Target, an Hpt domain protein from Rhodospirillum rubrum: MTMTMLDMGLLNELKEDLGEEVLAGLLAHFIGNSKARLTRLAAALESGALREAGREAHSLKGIAASLGMPDLAAFAGVIEETCRTGDLDSARAQAHGLPELLERTVVSLGDHYTLPNRS

Starting minibinder: SPLSEEERKERIAFRIARADVVLAALRVRAGNNDEAFFDEFERTIKDFAKVVRNEEKREIMEGLLELLIDMLSSRLSPETKERMEAIKREVMSQ

The two are predicted to dock like this:
Amino acid sequence: MTMTMLDMGLLNELKEDLGEEVLAGLLAHFIGNSKARLTRLAAALESGALREAGREAHSLKGIAASLGMPDLAAFAGVIEETCRTGDLDSARAQAHGLPELLERTVVSLGDHYTLPNRS
Amino acid sequence: SPLSEEERKERIAFRIARADVVLAALRVRAGNNDEAFFDEFERTIKDFAKVVRNEEKREIMEGLLELLIDMLSSRLSPETKERMEAIKREVMSQ
């Protein structure tokens, strides 16, 4: 488990460009958005809707990458590719790891930022 | 490893566009001016697309825009939200 949960170089760049308060707000919204997305992704895989699951994984990959969360982005990218190839069983198995990885990411964010109370 | 002049220009344009779209979204959220939000998003993305050809950076911008649209979703009319979704899709078209 090589845990580059956070790309601090990118996050420090964002903090420089946006300010700490703006960045913290964006990160707080990311957390809520991602929890909702994981629910949709799991539901899509349960119903066999691989295209929908692939779209959710694609979105998570891009959002995580934009906010300096490389492990989460990479994991989402694997699920996106698996969905594209049509391997539902593998996609379902991979998706089981997402909630724990997101939780670890959130904990890591809390170690670096005071996140506002937001959805 | 040294970046080419084009890669440096692309990185600078990406960083500027990234900051601009976030700050524009926050202005809309604070001021409830959908027209200014749309104009700023559209202009920023068109300028970004002229300079930033890197597929990874384009995917990152697409993801950021998706997050920002979601952040604003309770404040936007359905028509404005759809227009912003179309602009987001333009990032990857080309």

The site lay across the target's helices, where an acidic patch (E13, E16, D17) adjoined a hydrophobic surface (L14, L18, V22, L26, F30, I63) bordered by H29, N33, R37 and the stretch from H58 to S66. Binder helix 1 faced the acidic patch and nearby leucines, while helix 3 covered the rest.

All structures were computed, so every effect on binding is a prediction rather than a measurement. Each step modified the best design so far, called the baseline.

## Step 1

For L26→M + G63→I + E66→D, predicted binding to the target was far lower. The new isoleucine packed against target L26 and H29, but the binder shifted position. M26 lost its hold on target V22, and the shorter D66 kept neither the salt bridge to target R37 nor the hydrogen bond to target S59. Added bulk at 63 may have displaced the helix, and new salt bridges elsewhere did not appear to compensate.

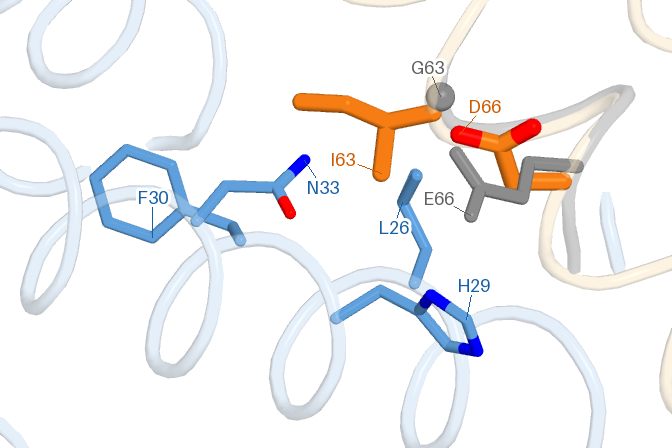
G63→I + E66→D near target L26, H29, F30 and N33, with the old binder overlaid on the new pose, old side chains gray, new ones orange and target residues blue. Dashes in these pictures mark polar contacts in a single prediction; the description keeps to bonds found in a majority of the models.

## Step 2

Binding after R15→Y + E66→M + L68→I was predicted to be much weaker, and the binder could not be placed reliably. R15 had paired with target E13, E16 and D17, and E66 with target R37, whereas L68 had only grazed the target. Neutral side chains cannot form those salt bridges, which plausibly deprived both helices of an anchor.

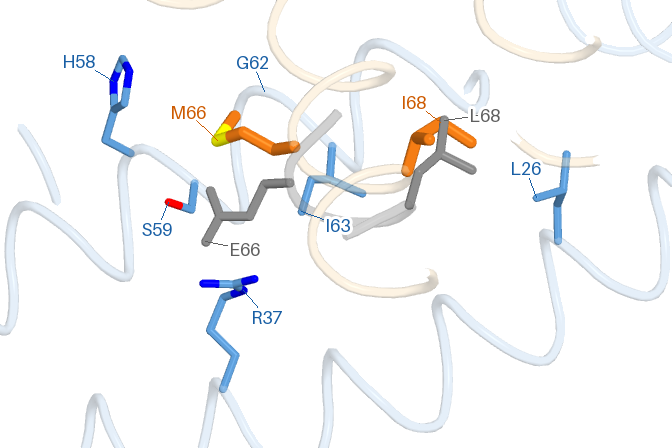
E66→M + L68→I with target L26, R37, H58, S59, G62 and I63.

## Step 3

With R15→M + L64→I + D70→P in place, modelled binding was far weaker than for the baseline, with no dependable pose. Methionine offered length without the charge that suited the acidic patch. Proline removed the side chain that had hydrogen-bonded to target H29 and N33, and may have distorted helix 3. Binder L64 had made little contact.

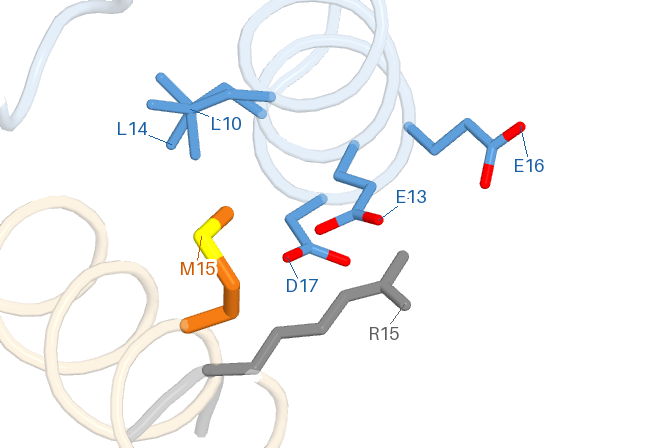
R15→M beside target L10, E13, L14, E16 and D17.

## Step 4

For R18→M + L23→V + L67→F, computed binding was much lower. M18 still packed on target L14 but gave up the salt bridges to E13 and D17. F67 stayed in the hydrophobic patch, trading target N33 for target L67, and position 23 remained marginal. Binder R15 also lost target E16, so weakened charge pairing was a likely contributor.

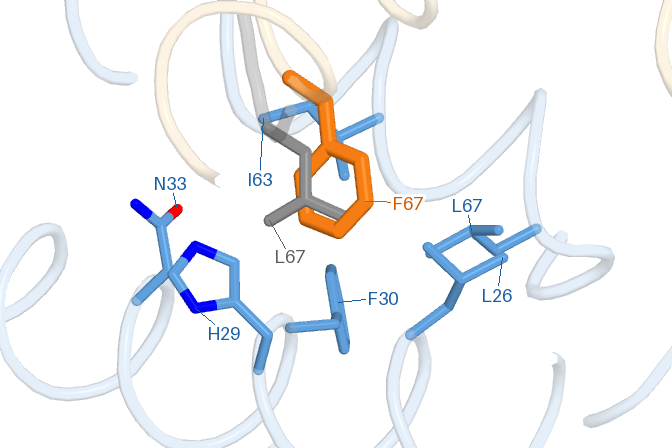
L67→F among target L26, H29, F30, N33, I63 and L67.

## Step 5

Binding after R15→Q + V22→L + E62→P was expected to be far weaker, and no trustworthy complex emerged. Glutamine can hydrogen-bond to carboxylates but cannot offset their charge. Leucine enlarged a side chain already fitted against target L18 and L26, while proline replaced the hydrogen-bond partner of target H58 within a helix. Any of these could have contributed.

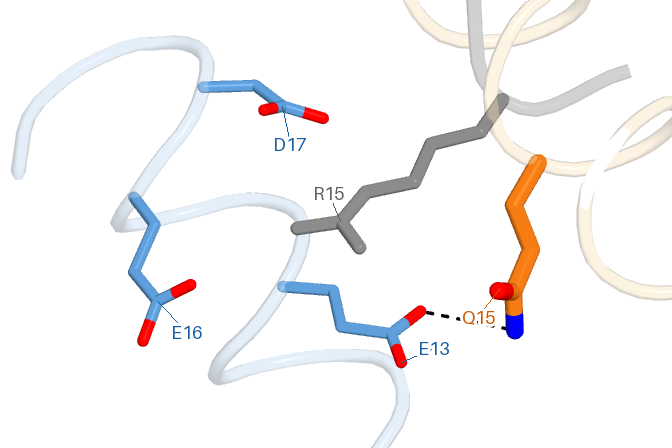
R15→Q facing target E13, E16 and D17.

## Step 6

With R18→P + E66→A + L67→I in place, predicted binding fell far below the baseline, and the pose was uncertain. The side chains that had paired with target E13, D17 and R37 were gone. Proline and β-branched isoleucine also suit helices less well than the residues they replaced, so backbone strain may have added to the loss.

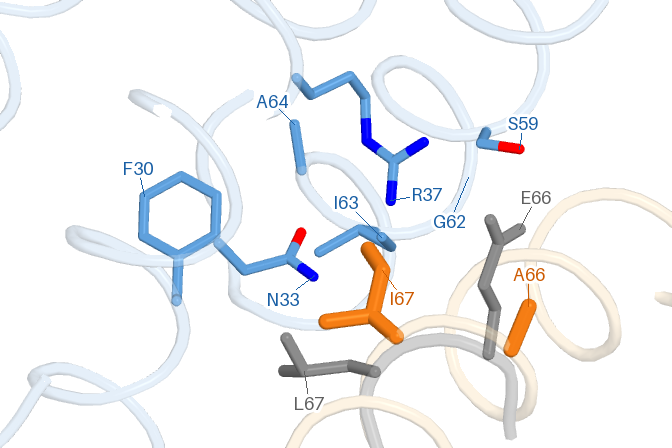
L67→I + E66→A, overlaid on the earlier design's pose, near target F30, N33, R37, S59, G62 and I63.

## Step 7

For E62→S + L67→M + D70→Q, modelled binding was far lower, with no reliable placement. All lay on helix 3, where E62 had bonded to target H58, L67 had packed around target F30, and D70 had bonded to target H29 and N33. Each kept its broad polar or hydrophobic character, hinting that length and shape mattered too.

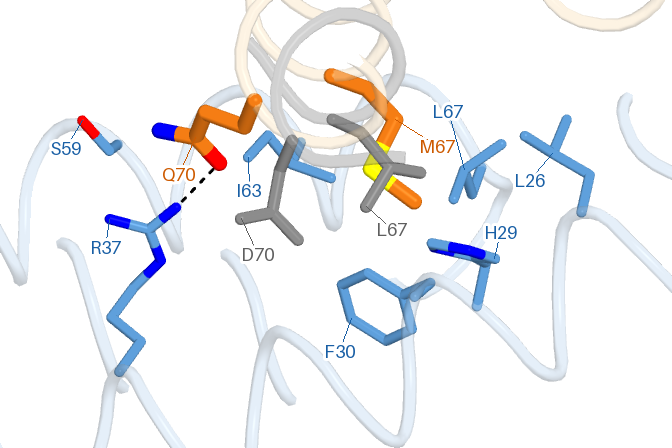
L67→M + D70→Q with target L26, H29, F30, R37, S59, I63 and L67.

## Step 8

Binding after R15→Y + R18→W + G63→M was computed to be much weaker, and the binder found no convincing position. Aromatic rings replaced the arginines that had paired with the acidic patch. Methionine also added bulk where glycine had passed close to target G62 and I63, so both lost charge and crowding were possible causes.

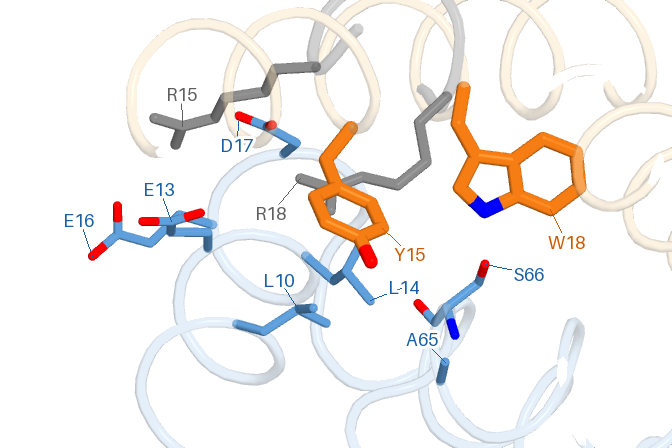
R15→Y + R18→W with target L10, E13, L14, E16, D17, A65 and S66.

## Step 9

With A19→K + I60→Q + M61→A in place, predicted binding was stronger than for the baseline. K19 packed on target D17 and L18, which alanine had only brushed, and brought positive charge toward the acidic patch. Q60 kept the packing on target A65 and S66, and position 61 had no lasting contact before or after. Lysine offered the clearest explanation, though it was not tested alone. All three replacements entered the baseline.

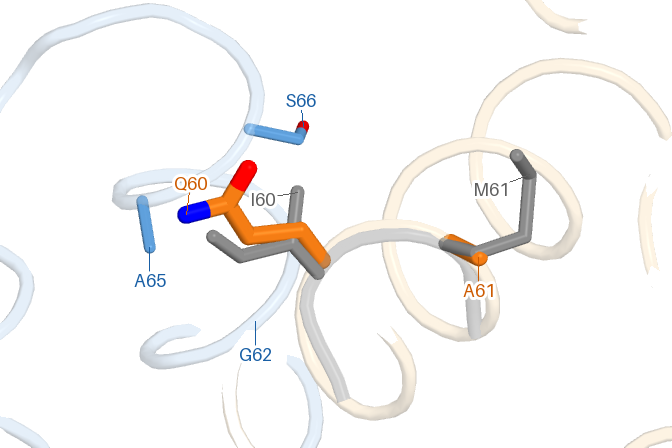
I60→Q + M61→A near target G62, A65 and S66.

## Step 10

For R15→M + V22→P + E59→N, expected binding was far lower. M15 no longer engaged the target, and P22 kept target L18 but lost target L26. N59 exchanged the salt bridge to target K61 for hydrogen bonds to H58. Binder R18 also lost target D17, suggesting that the gains on helix 3 could not offset a loosened helix 1.

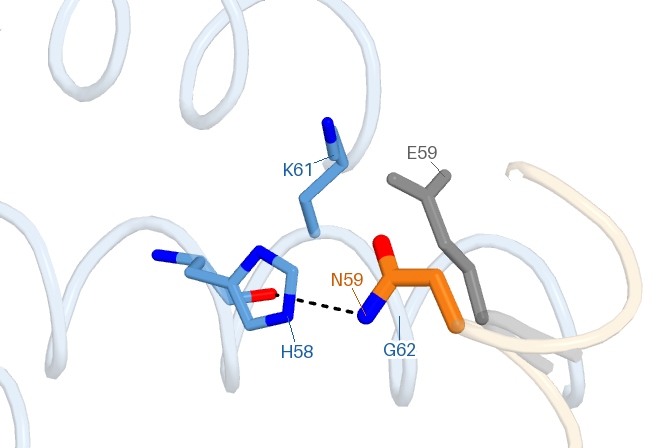
E59→N beside target H58, K61 and G62.

## Step 11

Binding after E59→L + Q60→L + D70→S was predicted to be about the same. L59 packed on target K61 and G62 in place of the salt bridge, L60 still lay against target A65 and S66, and S70 preserved the hydrogen bonds to target H29 and N33. The acids at 59 and 70 therefore seemed dispensable, but the baseline was retained.

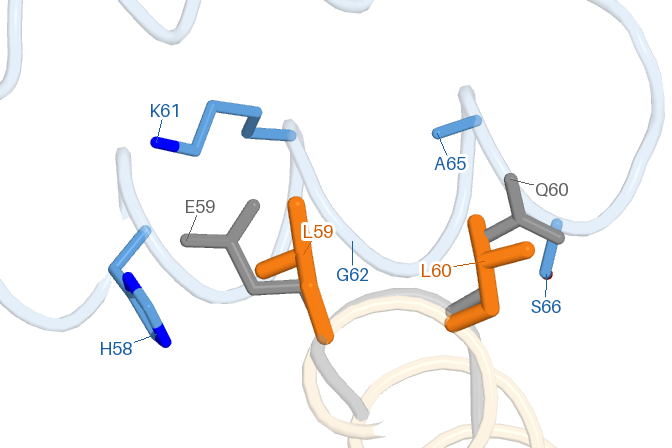
E59→L + Q60→L with target H58, K61, G62, A65 and S66.

## Step 12

With R15→V + E62→S + G63→N in place, modelled binding was much weaker than for the baseline. V15 packed on target D17 without any salt bridge, and S62 lost a faint contact with target H58. N63 pressed on target G62, while binder E59 and Q60 lost target K61 and A65, as though the added side chain had lifted that part of the helix.

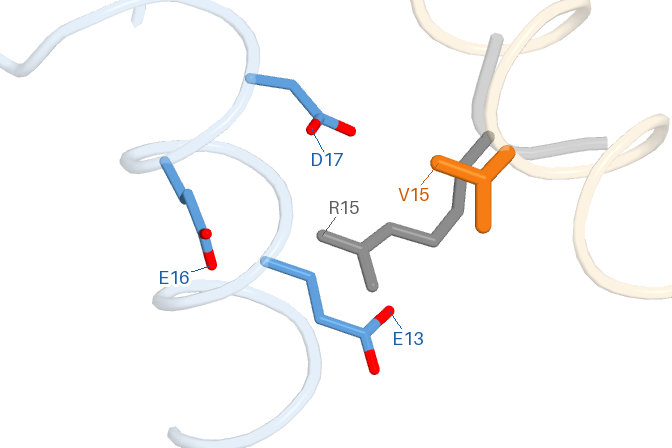
R15→V opposite target E13, E16 and D17.

## Step 13

For L67→N + L68→I + M71→N, computed binding was lower. N71 kept the contacts with target H29 and added a hydrogen bond to it, while I68 lost a marginal contact. N67 still touched target I63 but no longer packed on H29, F30 or N33. A small amide probably covered this largely nonpolar surface less well than leucine.

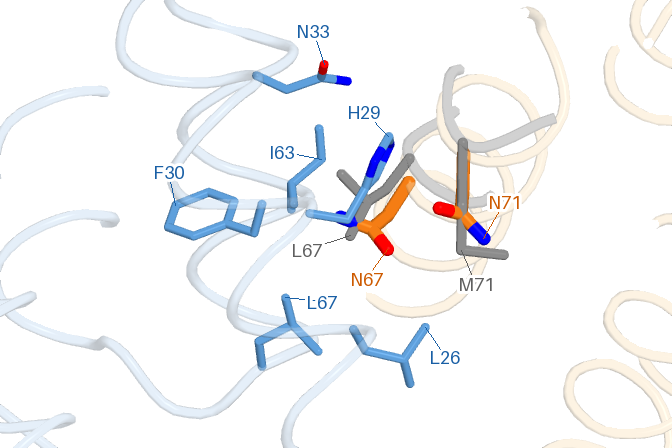
L67→N + M71→N among target L26, H29, F30, N33, I63 and L67.

## Step 14

Binding after K19→H + G63→F + L67→I was expected to be far weaker. H19 scarcely reached target D17 and L18, and I67 lost target F30. F63 packed on target H58, G62 and I63, but binder E59 and Q60 lost their hold on target K61, A65 and S66. The ring may have acted as a wedge between the helices.

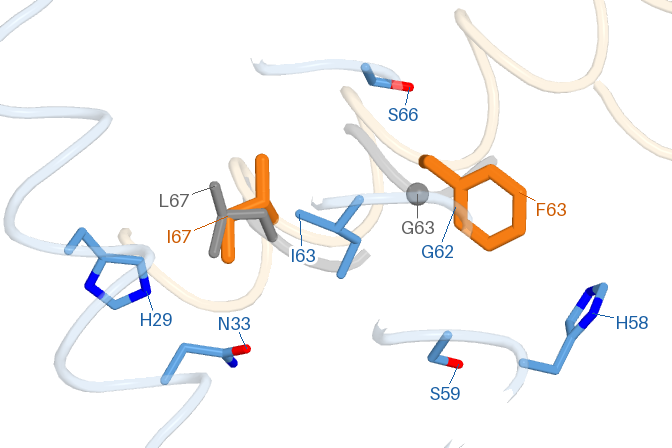
L67→I + G63→F with target H29, N33, H58, S59, G62, I63 and S66.

## Step 15

With Q60→G + L67→Y + D70→S in place, predicted binding was weaker than for the baseline. Y67 packed in the hydrophobic patch and hydrogen-bonded to target H29 and the backbone of L26 and F30. However, G60 lost the packing on target A65 and S66, S70 bonded only to target N33, and binder E66 lost its salt bridge. The larger ring or the flexible glycine may have unsettled helix 3.

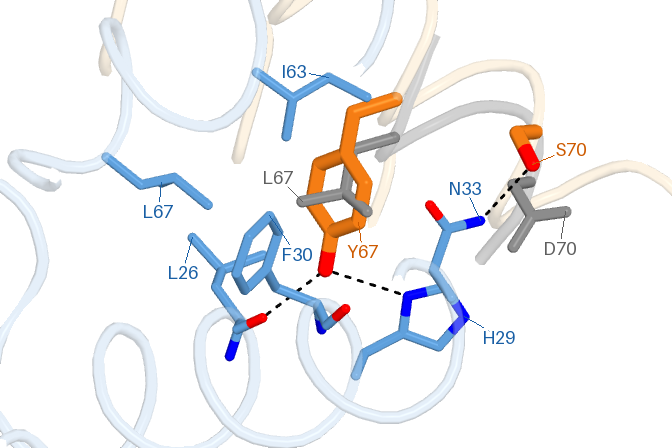
L67→Y + D70→S near target L26, H29, F30, N33, I63 and L67.

## Step 16

For R18→Q + E59→F + L67→F, modelled binding was far lower. F67 extended its packing to target L26 and L67, while F59 kept target H58 but lost K61. Q18 left the acidic patch for target S66, and binder R15 lost its salt bridges to target E16 and D17. Broader hydrophobic contact apparently could not replace that charge pairing.

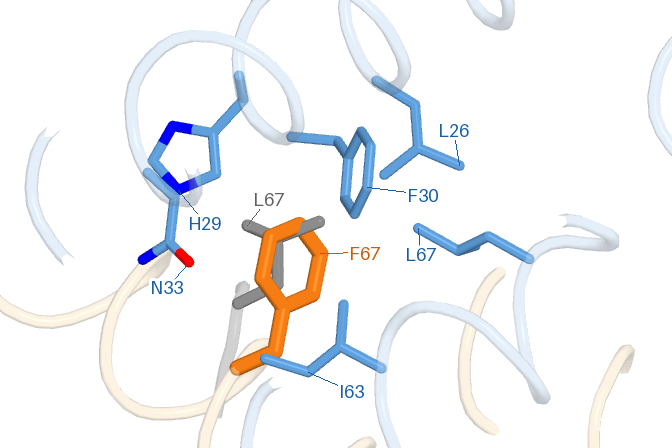
L67→F against target L26, H29, F30, N33, I63 and L67.

## Step 17

Binding after R11→N + R15→H + K19→S was computed to be much weaker. N11 lost target E13, H15 retained only a hydrogen bond to it, and S19 hydrogen-bonded to target D17 instead of packing on D17 and L18. Binder R18 lost D17 as well. Short, largely neutral side chains seemed poor substitutes for long cations here.

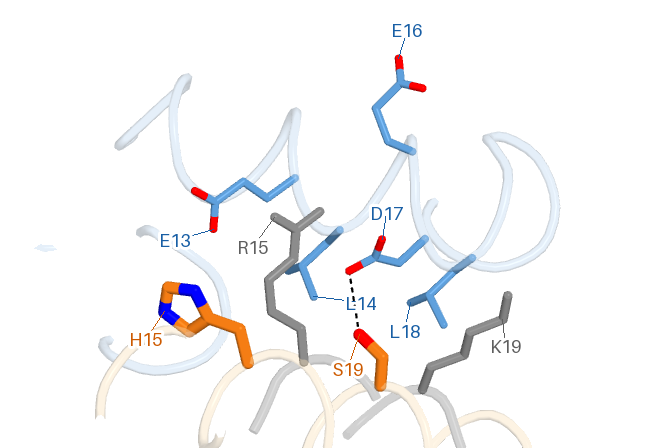
R15→H + K19→S with target E13, L14, E16, D17 and L18.

## Step 18

With E59→L + D70→S + M84→F in place, predicted binding was stronger than for the baseline, and all three were kept. As in step 11, L59 packed on target K61 and G62, and S70 hydrogen-bonded to target H29 and N33. Position 84, on helix 4, had no persistent target contact before or after. The contacts did not explain the difference from step 11, which could have come from keeping Q60, from F84 supporting the fold, or both.

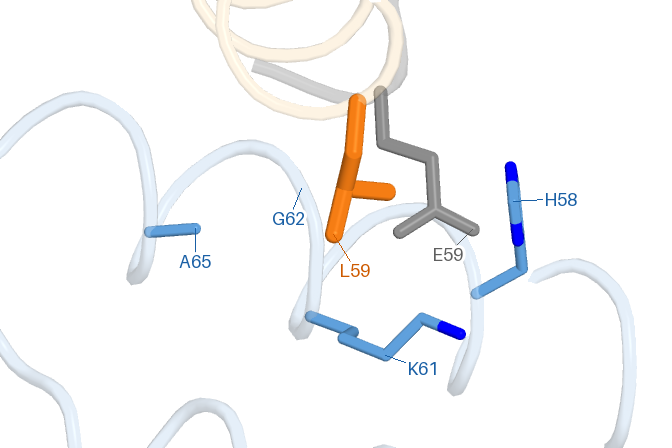
E59→L beside target H58, K61, G62 and A65.

## The resulting design

The best design carried A19→K + E59→L + I60→Q + M61→A + D70→S + M84→F. It was predicted to bind far more strongly than the starting minibinder, with a confidently modelled interface.

Final sequence: SPLSEEERKERIAFRIARKDVVLAALRVRAGNNDEAFFDEFERTIKDFAKVVRNEEKRLQAEGLLELLISMLSSRLSPETKERFEAIKREVMSQ

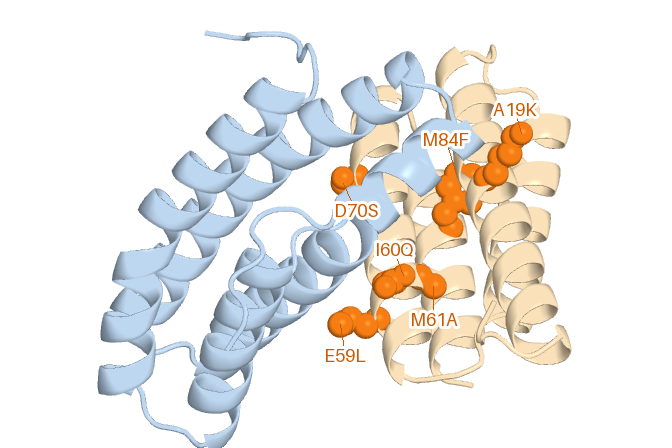
The whole final complex, with the target pale blue, the binder pale orange and side chains that differ from the start shown as orange spheres.

Because replacements came in groups, the preferences at single positions remained inferences. On binder helix 1, the predictions favored long, positive side chains, with R15 and R18 pairing with the target's acidic patch and K19 lying across target D17 and L18. Binder V22 and L26 supplied aliphatic packing against target L18, V22 and L26.

On helix 3, they favored leucine at 67 against target F30 and I63, glutamate at 66 for target R37 and S59, and a small hydrogen-bonding residue at 70 for target H29 and N33, with binder M71 also resting on H29. Positions 59 and 60 were more tolerant, and leucine and glutamine there served to cover target K61, G62, A65 and S66.

The changes to avoid were removing the charge at binder positions 15, 18 or 66, adding a side chain at G63, exchanging L67 for another shape or a polar group, and putting proline into either helix. Every variant that did so was predicted to bind more weakly, even when it made new contacts.